Interviewer: How does a nanobody grip a helical surface where charged lysines lie among greasy side chains? The target is a group II intron maturase-specific domain-containing protein from Pseudomonadota.

Target sequence: MRLKLKNVNEWARLVRNKYSLSYIWELFCAKLEGHIRYFGVSFNIERVKVFVNKAVLTLFKWLNRRSQRKSFNWEQFSLFIGKNPLPKIKVHHPLF

Starting nanobody: EVQLVESGGGLVQAGGSLRLSCVASGITSDLLLMAWYRQPPGNERDWVATISIDGTKYADSVKGRFTVSRDNAKNTLYLQMNSLEPEDTATYYCWDYFDSIWGQGTLVTVSS

Structure prediction before any mutation:
Amino acid sequence: MRLKLKNVNEWARLVRNKYSLSYIWELFCAKLEGHIRYFGVSFNIERVKVFVNKAVLTLFKWLNRRSQRKSFNWEQFSLFIGKNPLPKIKVHHPLF
Amino acid sequence: EVQLVESGGGLVQAGGSLRLSCVASGITSDLLLMAWYRQPPGNERDWVATISIDGTKYADSVKGRFTVSRDNAKNTLYLQMNSLEPEDTATYYCWDYFDSIWGQGTLVTVSS
């Protein structure tokens, strides 16, 4: 199944209270990596970058709204991302 | 190839101002998800600010004193630093979340 922002939103809403940040991030990066591999050709690379940007902001929205775990502010999230980088966005299907 | 080059660091007296630049090459996202970090001498890197599609977020220690801006025509991210304090002494780095790369850093020293 292709990953869409609607699916990221629904997933993040459901899992925000179920798992630790590290585990949520691991699953999120796996979803992003699958999306990047599927759409990562040179003519799509711009669209993939926009998607990843919006997906990260969507995940933060729900992590900031955790009801059964300490809410997660942007400073904490940014430090976490600095230590746990997003998957690289690169061309997986090069065109000549 | 993506490259980030920071500049504009130097020695400045407390209360002073400084503007850092981060010139990017090879990025294609209009500088939409970028950050500034800093590493004080002998310490780990700290987050300073992040600019995203939804605007800019700042660390509490720099709110009201630092401003991030970008100039897409020049592929440059800026950090305007006002009311500098000795605690702001650090090597400042820009960061591109998409390509997961750091620049080489630019040293800012704030003297009493």

Designer: It has to cover hydrophobic patches while leaving polar groups a partner or access to water. All structures and outcomes here are model predictions, and real binding may differ. Numbering is sequential along each chain, with no antibody scheme. Mutations are always in the binder, and the parent sequence is the best design so far.

Interviewer: Take p.Ser52Pro + p.Tyr97His. In CDR2, Ser52 rests on target Leu57; in CDR3, Tyr97 rests on target Ile81.

Designer: The variant scores level with the parent sequence. Pro52 adds contact with target Trp74, and the smaller histidine ring still reaches Ile81.

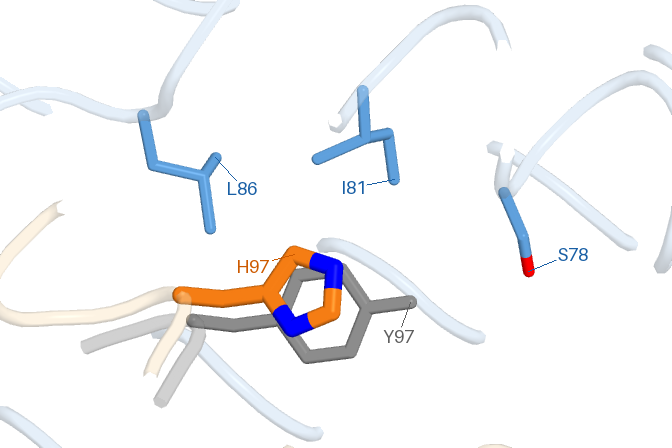
Position 97 in p.Tyr97His near target Ser78, Ile81 and Leu86, with the old side chain gray, the new one orange and target residues blue. These views use one predicted model apiece and draw its polar contacts as dashes; a bond that most other predictions lack is treated as absent in the text.

Interviewer: What about p.Lys57Gln + p.Tyr97Leu + p.Phe98Tyr? Binder Lys57 lies against target Trp74, Tyr97 against Ile81, and Phe98 against Lys49, Val52, Asn53 and Ile89.

Designer: It scores below the parent sequence, with no reliable placement on the target. An added hydroxyl might suit Phe98's largely greasy surroundings poorly, but the mutations cannot be separated.

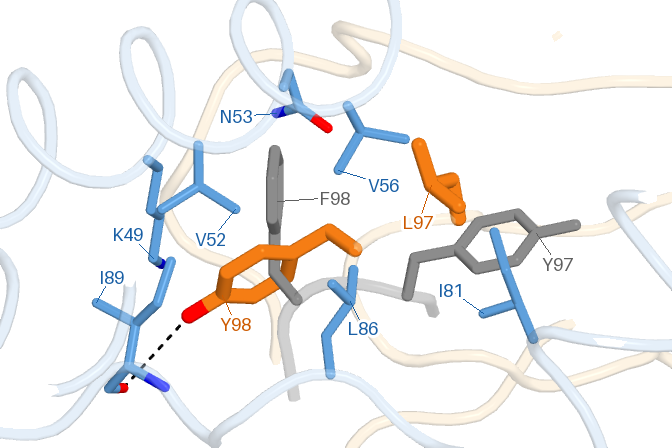
The p.Phe98Tyr and p.Tyr97Leu sites, with target Lys49, Val52, Ile81 and Ile89.

Interviewer: And p.Leu32Tyr + p.Phe98Gln? Leu32, in CDR1, only grazes target Asn53, while Phe98 has that broad contact.

Designer: The score is about unchanged. Gln98 keeps only target Ile89, and Tyr32 brushes Lys49 and Asn53. Binder Leu33 gains target Val56 and binder Ile53 gains a backbone hydrogen bond with Asn53, perhaps compensating.

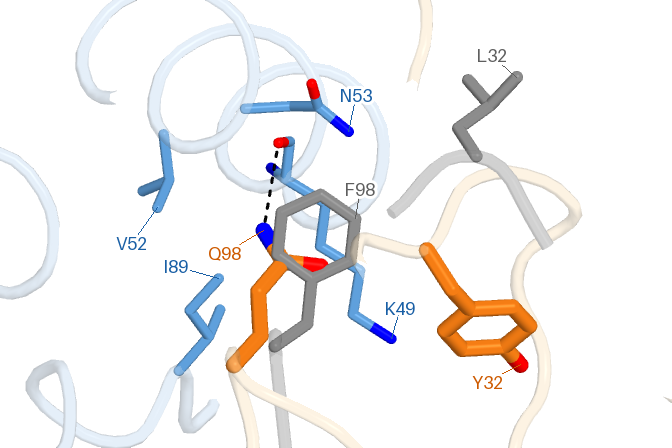
The p.Phe98Gln and p.Leu32Tyr sites beside target Lys49, Val52, Asn53 and Ile89.

Interviewer: Next is p.Leu33Ile + p.Thr50Asp + p.Ser100Arg. Leu33 meets target Asn53, Thr50 meets Trp74, and Ser100 skims Pro85 and Leu86.

Designer: This is expected to be a weaker binder, and its position is uncertain. Burying aspartate against a tryptophan could be costly.

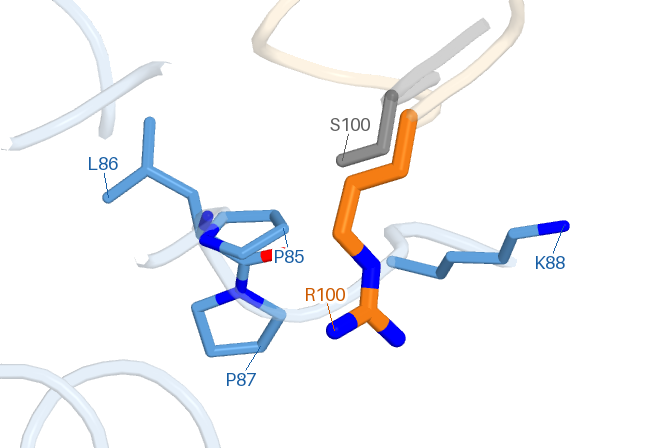
Position 100 in p.Ser100Arg, by target Pro85, Leu86 and Lys88.

Interviewer: How does p.Lys57Tyr + p.Tyr97Arg fare, replacing residues on target Trp74 and Ile81?

Designer: It scores below the parent sequence and has no dependable docking. Arginine may be a poor neighbor for hydrophobic Ile81.

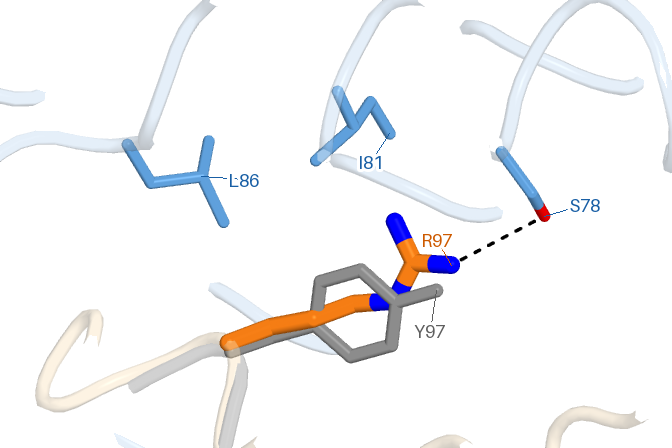
The p.Tyr97Arg site with target Ser78, Ile81 and Leu86.

Interviewer: Consider p.Ile53Tyr + p.Ser100Tyr. Binder Ile53 lies on target Lys54 and Leu57; Ser100 is just within reach of Pro85 and Leu86.

Designer: A weaker binder is expected, again without a settled orientation. Either ring might crowd its site.

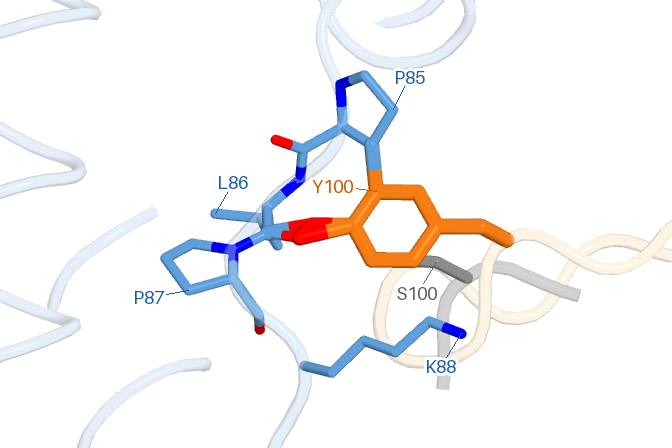
Target Pro85, Leu86 and Lys88 around p.Ser100Tyr.

Interviewer: What of p.Leu33Val + p.Phe98Tyr, at the contacts with target Asn53 and the Val52 and Ile89 patch?

Designer: It scores below the parent sequence, and the complex is uncertain. Valine shortens the reach at 33. Tyr98 recurs in a losing variant, though never alone.

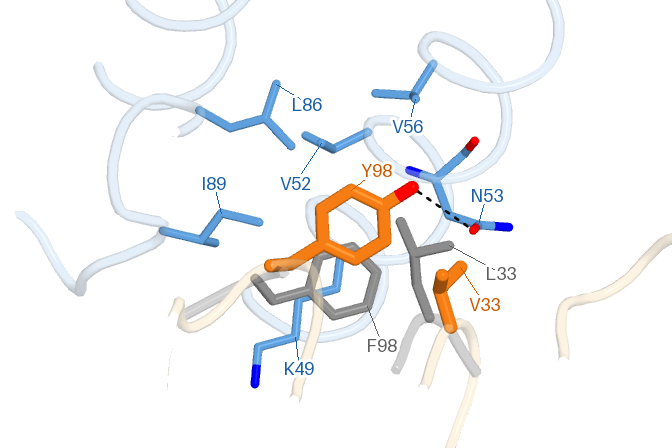
The p.Phe98Tyr and p.Leu33Val sites near target Val52, Asn53, Val56 and Ile89.

Interviewer: In p.Ala59Tyr + p.Asp99Glu, the old residues hardly reach target Glu75 and Lys88, respectively.

Designer: The pair ties with the parent sequence. Longer Glu99 makes a salt bridge with Lys88, while Tyr59 stays marginal. Exposed charge pairs often gain little, because water already satisfies both partners.

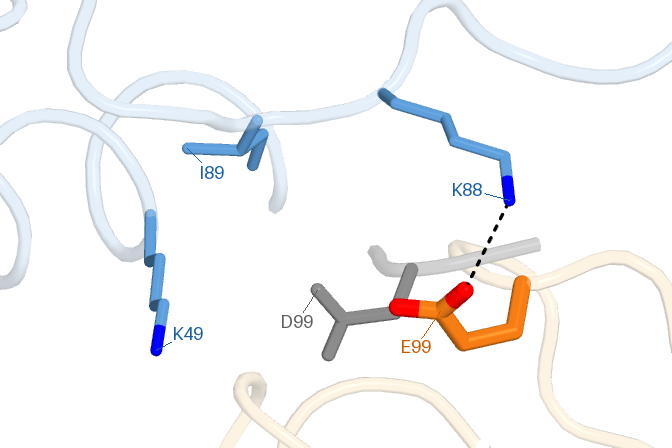
The p.Asp99Glu site with target Lys49, Lys88 and Ile89.

Interviewer: Then p.Leu33Arg + p.Asp99Met, where Leu33 touches target Asn53 and Asp99 is near Lys88?

Designer: That is expected to be a weaker binder, with no trustworthy placement. Adding a positive charge and removing a negative one may sit badly with this lysine-rich surface.

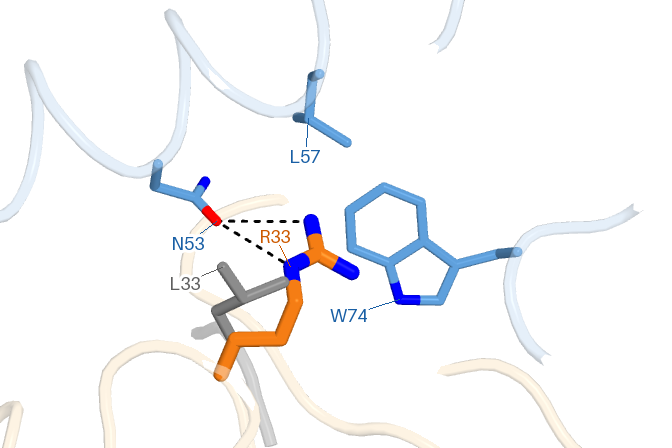
Position 33 in p.Leu33Arg, near target Asn53, Leu57 and Trp74.

Interviewer: Now p.Ser29Gly + p.Lys57Gln. Ser29, in CDR1, brushes target Lys49, and Lys57 leans on Trp74.

Designer: This scores above the parent sequence and replaces it. Gln57 keeps Trp74, and Gly29 lightly contacts target Glu46 and Lys49. CDR1 engages more: Thr28 meets target Ile45, Asp30 gains a backbone hydrogen bond with Glu46, and Leu32 meets Lys49. Glycine may let the loop settle, or losing a positive charge may help.

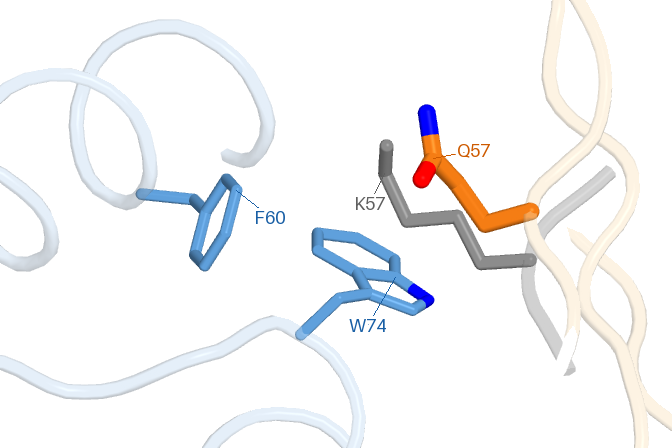
The p.Lys57Gln site beside target Phe60 and Trp74.

Interviewer: What about p.Thr50Gln + p.Ser52Asn? Thr50 now both touches and hydrogen-bonds to target Trp74, while Ser52 rests on Leu57.

Designer: The variant scores below its new parent sequence. Gln50 still touches Trp74 but hydrogen-bonds to target Ser78 instead, and Asn52 keeps Leu57. The trade may be unfavorable here, though the contacts offer no clear explanation.

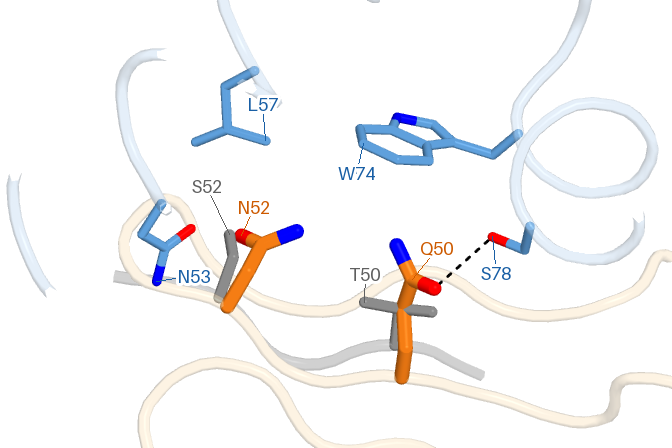
The p.Thr50Gln and p.Ser52Asn sites with target Leu57, Trp74 and Ser78.

Interviewer: And p.Leu32Phe + p.Asp54Ser? Leu32 sits on target Lys49 and Val50, and Asp54 on Leu57.

Designer: A much weaker binder is expected, with no credible docking. Phenylalanine may fit the newly engaged loop poorly, or the lost negative charge may matter.

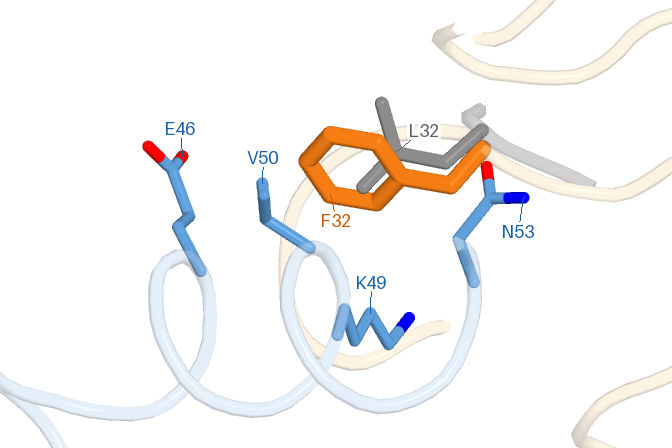
Target Glu46, Lys49, Val50 and Asn53 around p.Leu32Phe.

Interviewer: Take p.Leu33Trp + p.Ser52Asn + p.Tyr97Leu. Leu33 touches target Asn53, Ser52 touches Leu57, and Tyr97 touches Ile81 while hydrogen-bonding to Ser78.

Designer: This is expected to be a stronger binder and becomes the parent sequence. Trp33 spans target Asn53, Val56, Leu57, Trp74 and Ile81. Leu97 moves to Val56 and Leu86, Asn52 makes only light contacts, and binder Thr50 leaves Trp74. Plausibly the large indole fills a hydrophobic hollow and the smaller leucine makes room, which could explain why Leu97 appears in an earlier loss without it.

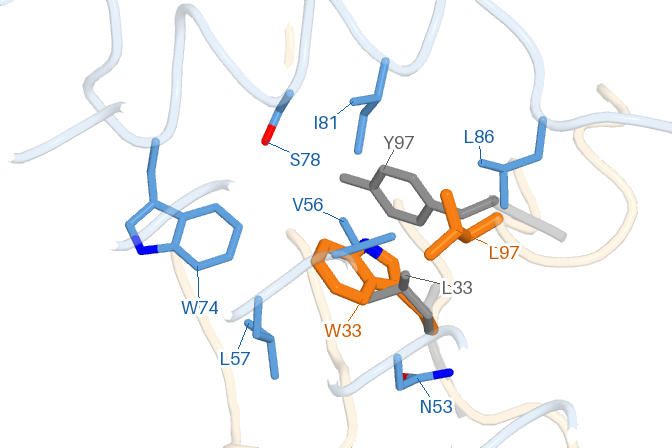
The p.Leu33Trp and p.Tyr97Leu sites among target Val56, Leu57, Trp74, Ile81 and Leu86.

Interviewer: Next, p.Thr28Asn + p.Trp33Leu + p.Leu97Asp. Thr28 touches target Ile45 and has a backbone hydrogen bond with Lys49; Trp33 and Leu97 cover that hydrophobic patch.

Designer: It scores far below the parent sequence, and the placement becomes unreliable. Removing the indole and putting a charge near target Val56 and Leu86 probably undermines the core.

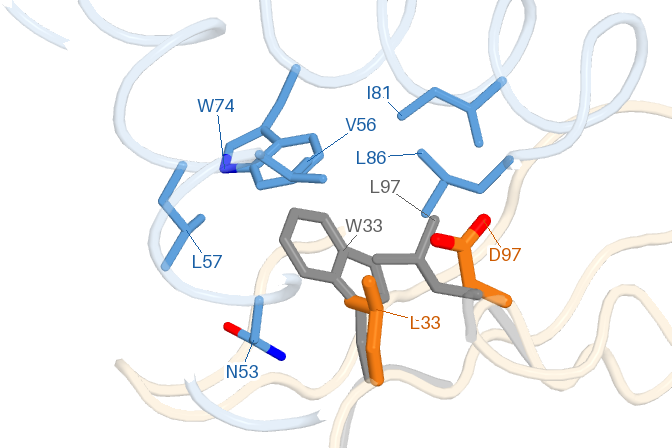
The p.Trp33Leu and p.Leu97Asp sites with target Val56, Trp74, Ile81 and Leu86.

Interviewer: What happens with p.Gln57Lys + p.Leu97Tyr? Gln57 is on target Trp74, Leu97 on Val56 and Leu86.

Designer: The double reversion is expected to be a weaker binder. Lys57 keeps Trp74, and Tyr97 regains Ser78 and Ile81. Binder Trp33 gains Leu86 but loses Leu57 and Ile81, suggesting that the two rings compete for space.

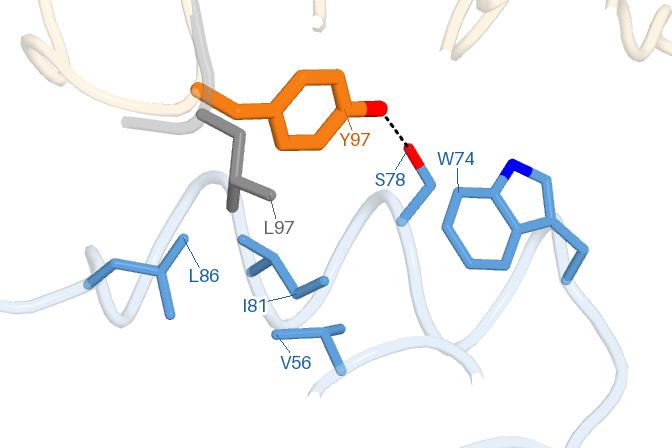
Position 97 in p.Leu97Tyr, near target Val56, Ser78, Ile81 and Leu86.

Interviewer: Then p.Thr28Gln + p.Thr50Gln? Thr28 holds target Ile45 and Lys49, while Thr50 now only skims Ser78.

Designer: This scores above the parent sequence and is carried forward. Gln28 loses Ile45 but keeps the backbone hydrogen bond with Lys49. Gln50 hydrogen-bonds to Ser78, and binder Asp54 gains a salt bridge with target Lys61. Unlike before, position 50 has no Trp74 bond to surrender, which may make glutamine worthwhile.

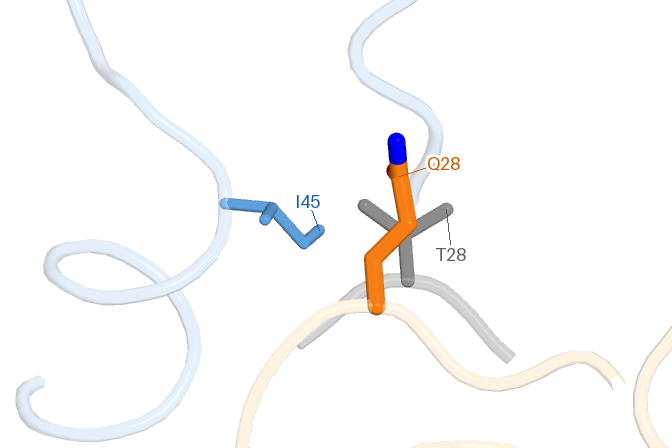
The p.Thr28Gln site beside target Ile45.

Interviewer: Consider p.Gln57Arg + p.Phe98Leu. Gln57 contacts target Trp74; Phe98 now covers Ile45, Val48, Lys49, Val52 and Ile89.

Designer: It scores far below the parent sequence. Arg57 stays on Trp74, but Leu98 loses Ile45 and Val48 while gaining Asn53, and the salt bridge to target Lys61 disappears. Both poorer filling and added positive charge could contribute.

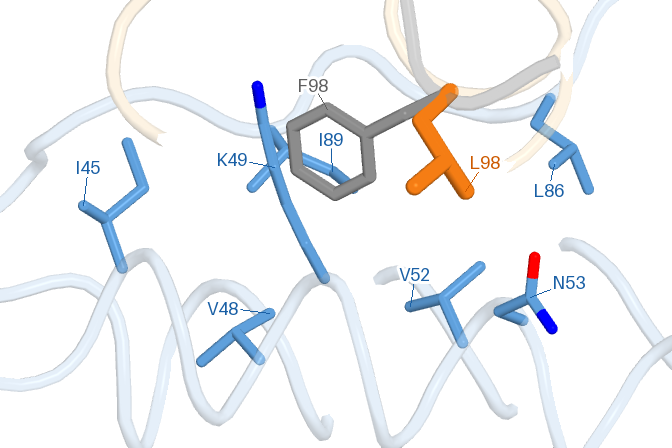
The p.Phe98Leu site among target Ile45, Val48, Lys49, Val52 and Ile89.

Interviewer: And p.Asp30His + p.Leu31Ile? Asp30 has a backbone hydrogen bond with target Lys49, which Leu31 just grazes.

Designer: The score hardly moves. His30 has backbone hydrogen bonds with Lys49 and Glu46, and Ile31 has no lasting contact. Backbone bonding may explain the tolerance.

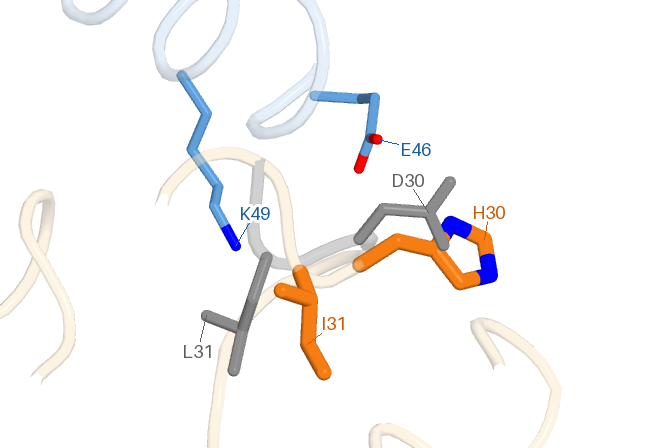
The p.Asp30His and p.Leu31Ile sites with target Glu46 and Lys49.

Interviewer: What about p.Asp30Glu + p.Ser100Asn + p.Ile101Arg? Asp30 bonds to target Lys49, Ser100 touches Pro85 and hydrogen-bonds to Leu86's backbone, and Ile101 brushes Lys88.

Designer: It scores on a par with the parent sequence, which stays. Glu30 keeps its bond, Asn100 retains only Pro85, and Arg101 makes no stable contact. The Lys61 salt bridge goes too, so it seems dispensable.

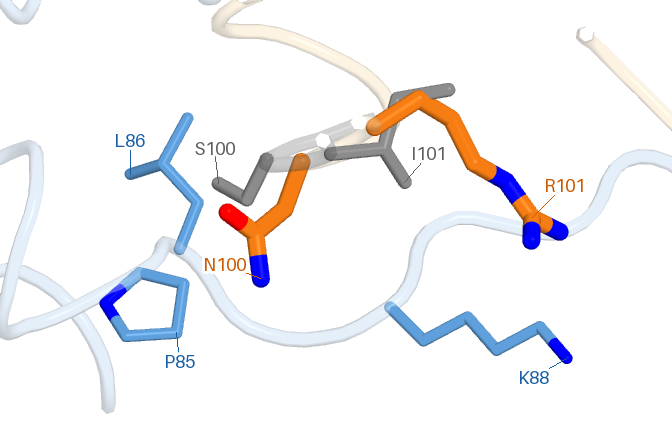
The p.Ser100Asn and p.Ile101Arg sites near target Pro85, Leu86 and Lys88.

Interviewer: Which design comes out best?

Designer: The one carrying p.Thr28Gln + p.Ser29Gly + p.Leu33Trp + p.Thr50Gln + p.Ser52Asn + p.Lys57Gln + p.Tyr97Leu. It scores far above the start, with a confidently predicted interface.

Final nanobody: EVQLVESGGGLVQAGGSLRLSCVASGIQGDLLWMAWYRQPPGNERDWVAQINIDGTQYADSVKGRFTVSRDNAKNTLYLQMNSLEPEDTATYYCWDLFDSIWGQGTLVTVSS

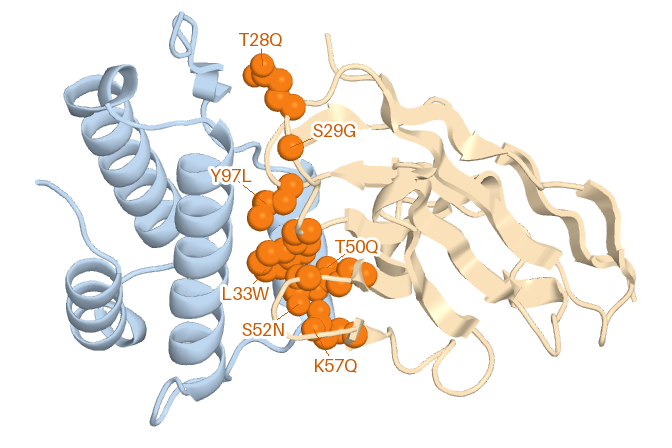
The whole final complex, with the target pale blue, the binder pale orange and side chains that differ from the start as orange spheres.

Interviewer: So what does this target want from a binder?

Designer: The predictions favor a hydrophobic center: a large aromatic at binder position 33 over target Val56, Leu57 and Trp74, a compact aliphatic at 97 against Val56 and Leu86, and phenylalanine at 98 on the Ile45, Val48, Val52 and Ile89 patch. Framework Tyr37 and Trp47, never varied, hold the helix around target Ser78.

Around that center, they favor neutral glutamines at 50, bonding to Ser78, and at 57, against Trp74, with CDR1 making backbone hydrogen bonds with target Lys49. Positions 30 and 31 look tolerant.

They argue against charge at 33 or 97, a ring at 97 beside Trp33, tyrosine or leucine at 98, and positive charge at 57. Since mutations always come in groups, each preference is an inference that depends on its neighbors.